Interviewer: How does a small helical binder grip a sheet and its bordering loops, where tyrosines, histidines and hydrophobic side chains lie among acidic ones? The target is a fungal cyclin-dependent kinases regulatory subunit: MTPEEMGIDTSRRNPSPRPLSDNERARLEEFIDSIHYSTRYSDSEYEYRHVQLPKAMLKAIPSDYHDKSKGTLKLLWEEEWRAMGITQSLGWEHYEVHEPEPHILLFKRPLNYQPPQC

The starting minibinder is: SEEFEEDLLRFLKSFGGQPAKEFRREVERIFREKSGEEAEEEIKRLAEKIFPPAAELIELFFKRRREEEEEG

Folding the sequences together gives this model.
């Protein structure tokens, strides 16, 4: 299932996945062990969870990943949030920001997600 | 107050899925019947029951709200 089929507004992402430089990655590594992963909940279509980044981590994330007009992150490509150190199984997509607490990222995954293999 | 209810609902609006939608609807019901600390305790209990991931976020919301009130 593509992000668009999941209803994710991909126009809110970078036009293509932006790689982190080695320096940028190094600045984020100190925070990885402090990332908090919520329990999950579901409805008939999706599983959901949120991920809380340390507030200092949010500040260390390069400006190209921020939505300056909202004061939040952009919606992130999978490659982007994995490169930052967020670790989740396959199928999760960053579907929404949380403007009151911008260090909270909202994720969802199809209930029937099957990796491409047999 | 009504501003408090609106702030909490705004805090919760981004969360997707039917459990989040149901939780917001129940929050509105609670505020029609209760206020203050009584409403807060009922909302916390409800989150643990039907929207467990929100319980920690609800605590964050109330903590931030108390800090704002102490600042004036």
């Amino acid at each position: 299932m593509t992000p668009e089929e999941m209803g994710i507004d991909t126009s809110r992402r970078n036009p293509s996945p932006r790689p982190l430089s080695d320096n940028e990655r190094a600045r984020l590594e100190e925070f990885i062990d402090s990332i908090h992963y919520s329990t999950r909940y579901s409805d008939s279509e999706y599983e959901y969870r949120h991920v809380q980044l340390p507030k200092a981590m949010l500040k260390a994330i390069p400006s190209d990943y921020h939505d300056k007009s909202k004061g939040t992150l952009k919606l992130l490509w999978e490659e982007e949030w994995r490169a930052m150190g967020i670790t989740q199984s396959l199928g999760w997509e960053h579907y929404e920001v949380h403007e009151p607490e911008p260090h909270i990222l909202l994720f969802k995954r199809p209930l029937n997600y099957q990796p491409p293999q047999c | 107050s009504e501003e408090f209810e609106e702030d909490l609902l705004r805090f919760l609006k981004s969360f997707g899925g039917q459990p989040a939608k149901e939780f917001r609807r129940e929050v509105e019901r609670i505020f029609r019947e209760k206020s203050g600390e009584e409403a807060e305790e009922e909302i916390k209990r409800l989150a643990e029951k039907i929207f467990p991931p929100a319980a920690e976020l609800i605590e964050l919301f109330f903590k931030r709200r108390r800090e704002e009130e102490e600042e004036g």

Designer: Every structure and outcome here comes from computation rather than measurement. Each variant mutates the baseline, the best binder so far.

Interviewer: Imagine changing only Leu60 to Glu. The leucine, in helix 4, touches target Glu101 and Ile104. How would affinity compare?

Designer: Predicted affinity is roughly unchanged, so the baseline stays. Glu60 finds no steady partner, suggesting that leucine's contacts contribute little here.

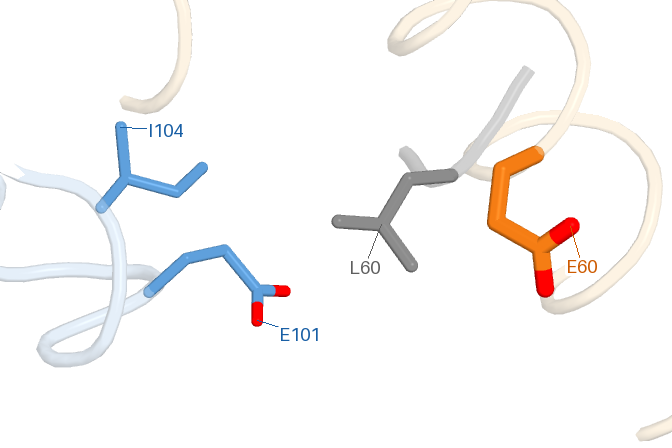
Leu60 to Glu near target Glu101 and Ile104, with the old side chain gray, the new orange and target residues blue. These views use one predicted model apiece and draw its polar contacts as dashes; the text counts only contacts that most of the models share.

Interviewer: Would Phe11 to Leu, Pro53 to Arg and Arg64 to Gln be a step backward?

Designer: Phe11 meets target His98, Pro100 and Glu101, Pro53 meets Tyr41, and Arg64 meets Pro100 and Glu101. Yes, predicted binding worsens greatly. No reliable bound arrangement emerges, and no single mutation can be blamed.

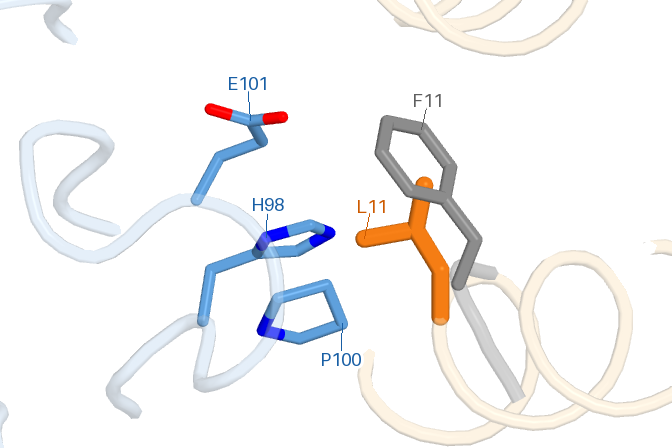
Phe11 to Leu, overlaid on the earlier pose, near target His98, Pro100 and Glu101.

Interviewer: Loop residue Phe15 rests against target His50, His98 and Leu106. Does Phe15 to Gly favour binding or disfavour it?

Designer: It strongly disfavours predicted binding, leaving the binder's placement uncertain. Removing the ring probably uncovers that patch and loosens the loop.

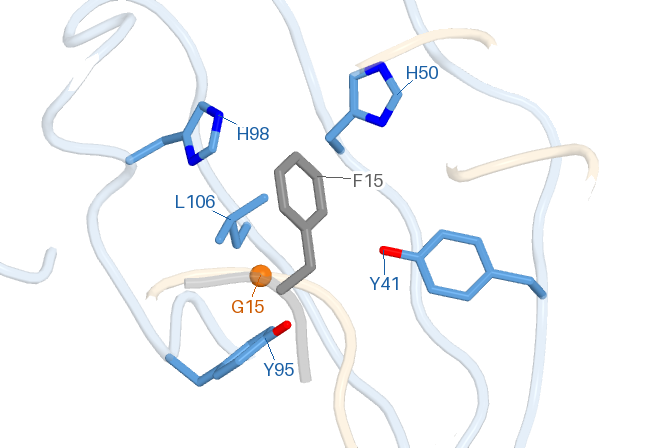
Phe15 to Gly beside target His50, His98 and Leu106.

Interviewer: Is Phe15 to Gln, at that same patch, worth it?

Designer: Probably not; binding is predicted to fall sharply, again without a convincing complex. Glutamine retains some bulk, so the patch seems to need a large nonpolar surface.

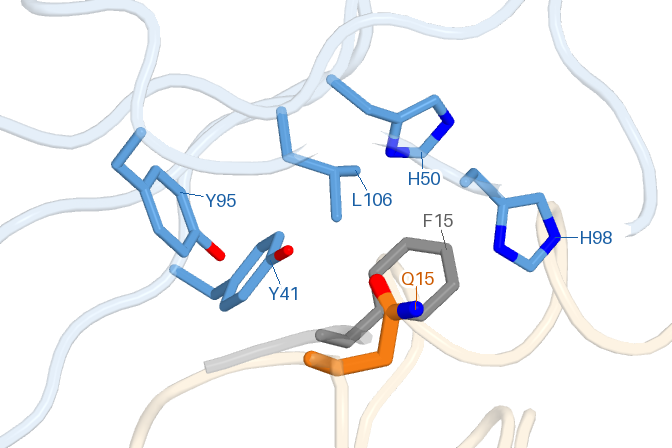
Phe15 to Gln beside target His50, His98 and Leu106.

Interviewer: In helix 4, Arg64 forms a salt bridge with target Glu101 and hydrogen-bonds to Pro100's backbone. What would you expect from Arg64 to Leu?

Designer: Stronger predicted binding, and this becomes the baseline. Leu64 lies against Glu101. Binder Phe11 gains target Ile104, Ala20 gains Tyr41, and Glu56 hydrogen-bonds to Thr39's backbone. Better seating overall may outweigh the lost salt bridge.

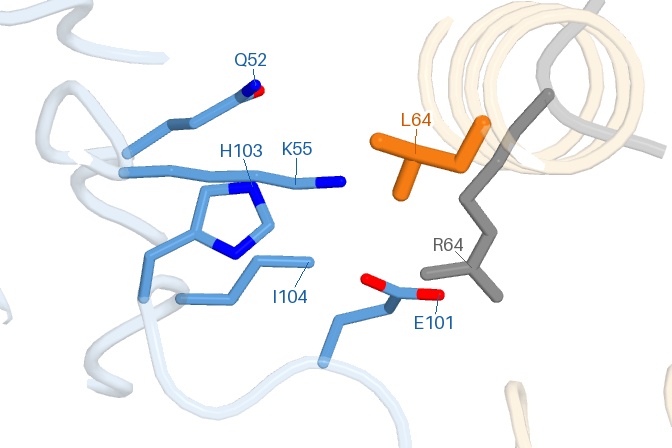
Arg64 to Leu near target Glu101 and His103, with the old binder overlaid on the new pose.

Interviewer: Picture Leu8 to Met, Pro53 to Ala and Leu60 to Arg together. How does affinity compare?

Designer: Leu8 has no steady target contact, Pro53 touches target Tyr41, and Leu60 now touches His50. Predicted affinity is far lower. Met8 stays unengaged, Ala53 keeps Tyr41 and adds a backbone hydrogen bond to His50, and Arg60 bonds with target Gln52 and Glu101. However, binder Gly16 and Gln18 lose backbone hydrogen bonds to target Tyr41 and Asp43, perhaps costing more than is gained.

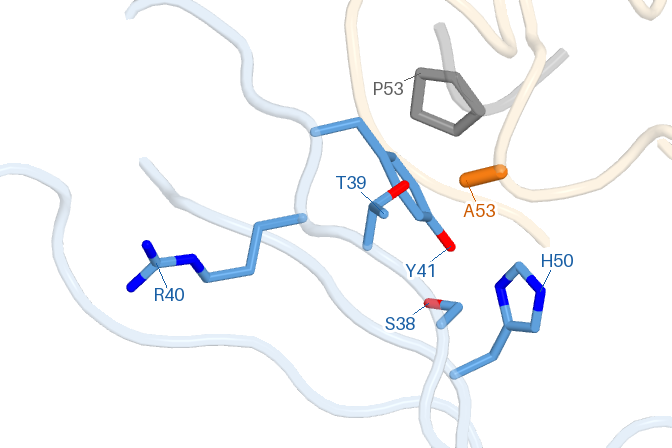
Pro53 to Ala near target Tyr41 and His50.

Interviewer: Leu57 only grazes target His50. Would Leu57 to Pro be a setback?

Designer: Yes, a large predicted one. Pro57 presses against His50, but binder Glu56 loses target Ser38 and Thr39, and Ala20 loses Tyr41. Proline lacks a backbone amide hydrogen and may distort helix 4.

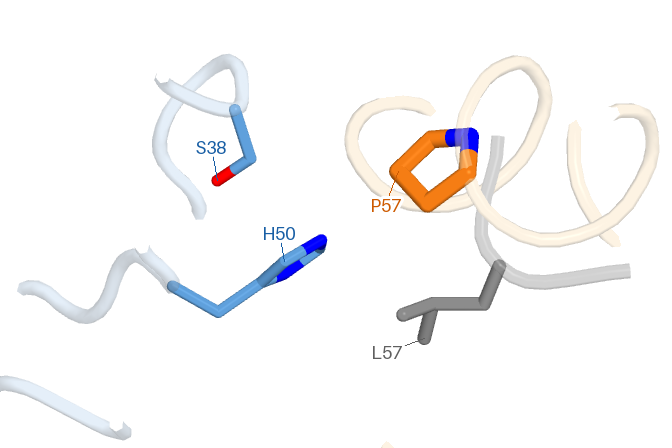
Leu57 to Pro near target Ser38 and His50.

Interviewer: Do Phe15 to Met, Ala20 to Lys and Leu57 to Ser favour binding?

Designer: Phe15 covers target His50, His98 and Leu106, Ala20 touches Tyr41, and Leu57 brushes His50. The combination heavily disfavours modelled binding and gives no dependable placement. Losing the ring may suffice, but the effects aren't separated.

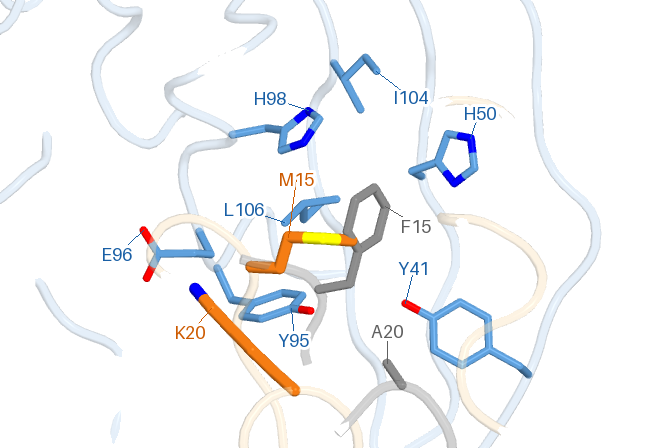
Phe15 to Met and Ala20 to Lys near target Tyr41, His50, His98 and Leu106.

Interviewer: Are Ser14 to Pro, Pro53 to Ala and Phe61 to Tyr worthwhile?

Designer: Ser14 hydrogen-bonds to target Val97's backbone and touches His98, Pro53 touches Tyr41, and Phe61 has no steady target contact. Probably, yes: a gain is predicted, and all three enter the baseline. Pro14 keeps His98 without the hydrogen bond, Ala53 keeps Tyr41, and Tyr61 stays unengaged. The contacts don't explain the gain, though proline might stiffen the loop.

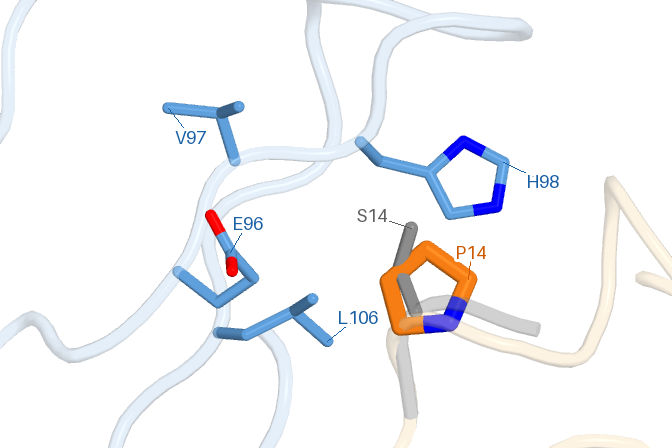
Ser14 to Pro beside target Val97 and His98.

Interviewer: What should Phe11 to His, Gly17 to Ile and Ala53 to His do to binding?

Designer: Phe11 contacts target His98 and Glu101, Gly17 skims Tyr41, Asp43 and Tyr48, and Ala53 touches Tyr41. Binding is expected to weaken greatly, and no trustworthy complex emerges. Added polarity at position 11 or crowding at the others could be responsible.

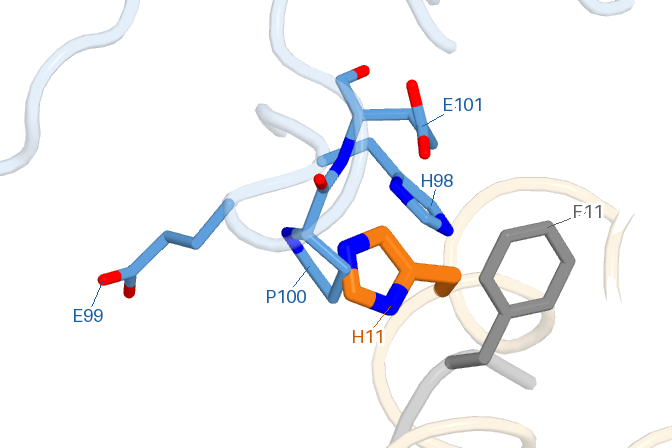
Phe11 to His, overlaid on the earlier pose, near target His98 and Glu101.

Interviewer: Suppose the only difference is Ala54 to Leu, in helix 4, where alanine hardly reaches target His50. How does affinity compare?

Designer: It is predicted to be lower. Leu54 merely brushes target Tyr41, while binder Phe51 loses its contact with that ring. The extra bulk may disturb neighbouring packing.

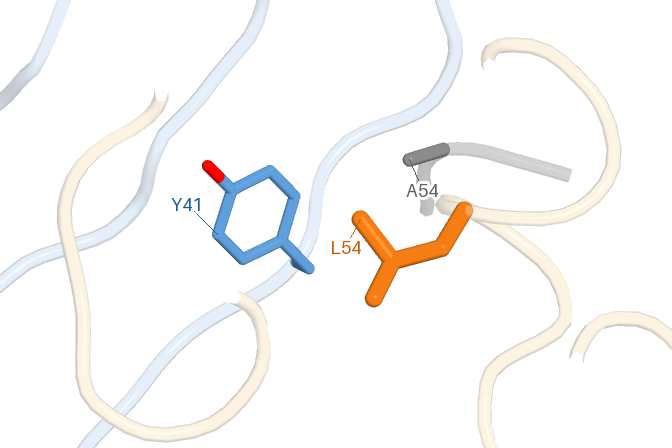
Ala54 to Leu near target Tyr41, with the old binder overlaid on the new pose.

Interviewer: Leu60 has no steady target contact in this baseline. Would Leu60 to Arg alone be a step backward?

Designer: Yes, predicted binding worsens, although Arg60 hydrogen-bonds to target Gln52. Glutamate is tolerated in the starting binder, so arginine's length or positive charge may be the trouble; the contacts don't settle it.

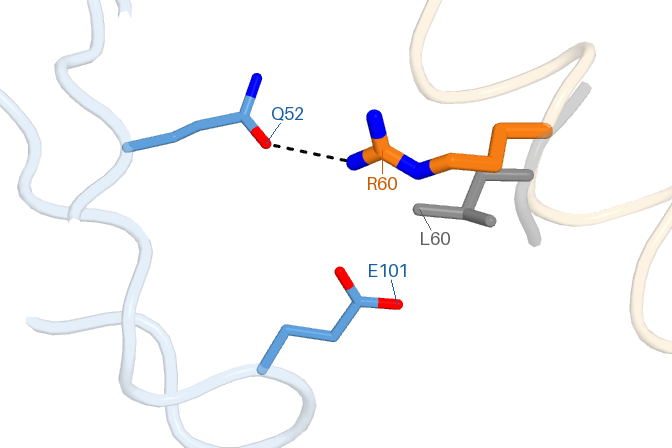
Leu60 to Arg near target Gln52 and Glu101.

Interviewer: Do Pro19 to Ile, Ala53 to Ser and Leu64 to Met favour or disfavour binding?

Designer: Pro19, in helix 2, rests on target Tyr41 and Ser42, Ala53 touches Tyr41, and Leu64 now just grazes Glu101. Together they strongly disfavour predicted binding. Ser53 keeps Tyr41 and hydrogen-bonds to target Thr39, and Met64 meets Glu101, but Ile19 only skims Ser42. Losing proline's packing is a plausible cause.

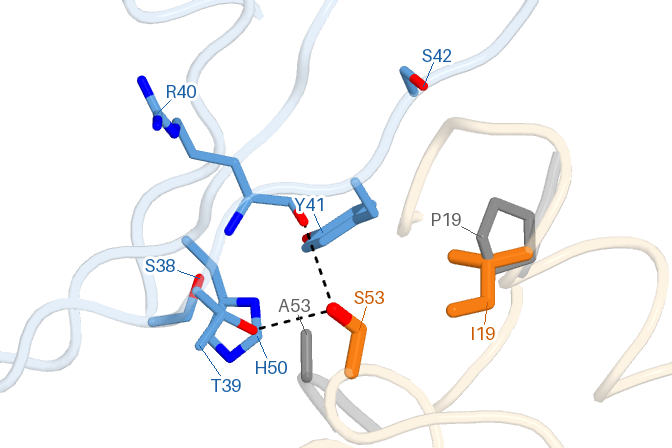
Ala53 to Ser and Pro19 to Ile near target Thr39, Tyr41 and Ser42.

Interviewer: Leu57 now lies against target His50, Gln52 and Ile104. Is Leu57 to Pro worth it here?

Designer: Probably not; binding is predicted to fall. Pro57 retains only His50, though binder Glu56 gains a hydrogen bond to target His36. Helix strain would fit both proline variants.

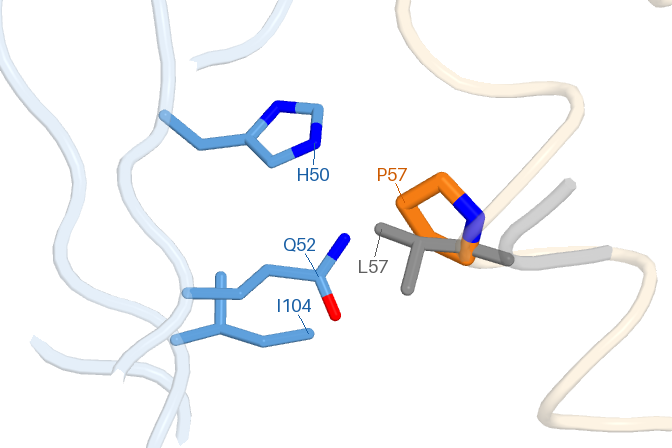
Leu57 to Pro near target His50, Gln52 and Ile104.

Interviewer: What do you expect from Pro14 to Arg, Gln18 to Arg and Phe51 to Ile? The existing residues touch target His98, Asp43 and Tyr41, respectively.

Designer: Much weaker predicted binding. Arg14 meets target Glu96 and forms a salt bridge with Glu99, and Arg18's backbone bonds to Asp43, but Ile51 has no steady partner. The new polar contacts may not repay lost aromatic packing and loop rigidity.

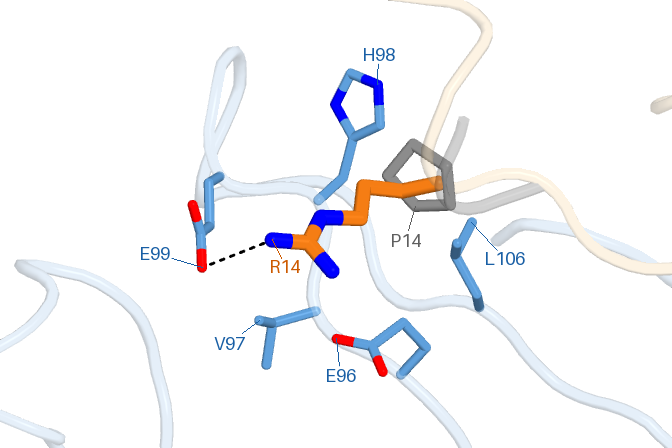
Pro14 to Arg near target Glu96, His98 and Glu99.

Interviewer: Imagine only Ala53 to Ser, where alanine sits against target Tyr41. How would affinity compare?

Designer: Predicted affinity is higher, and the mutation is kept. Ser53 still touches Tyr41 and hydrogen-bonds to target Thr39 and Arg40's backbone, while binder Glu56 gains packing against Thr39. A small hydroxyl seems to satisfy this polar loop without crowding it.

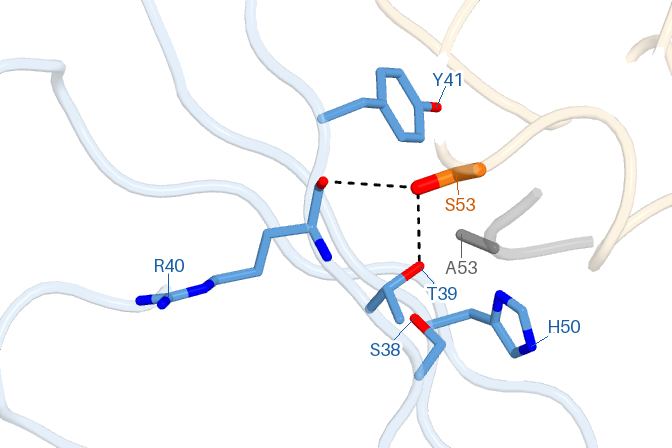
Ala53 to Ser near target Thr39, Arg40 and Tyr41.

Interviewer: Which design is best overall?

Designer: That one, predicted to bind far better than the start. It carries Ser14 to Pro, Pro53 to Ser, Phe61 to Tyr and Arg64 to Leu: SEEFEEDLLRFLKPFGGQPAKEFRREVERIFREKSGEEAEEEIKRLAEKIFPSAAELIELYFKLRREEEEEG

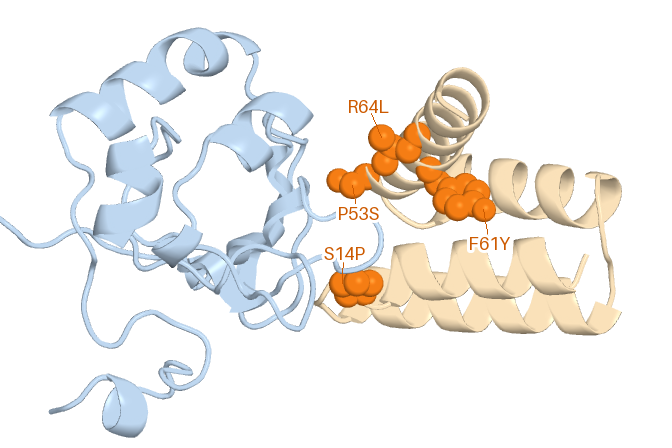
The final complex, with the target pale blue, the binder pale orange and side chains that differ from the start as orange spheres.

Interviewer: What does this target want from a binder?

Designer: The predictions favour an aromatic ring at binder position 15, against target His50, His98 and Leu106. Binder Phe11 probably helps alongside it, though no variant isolates it. Around target Tyr41, they favour keeping binder Gly16's backbone hydrogen bonds and the packing of Pro19, Ala20 and Phe51, with a small hydrogen-bonding residue at 53. Leucine is preferred to arginine at 64, while binder Pro14 and Tyr61 are supported only as part of a combination.

They argue against stripping the ring from 15, adding bulk at 54, or placing proline at 57 or arginine at 60. Even beside acidic target residues, an added salt bridge is no guarantee of stronger predicted binding.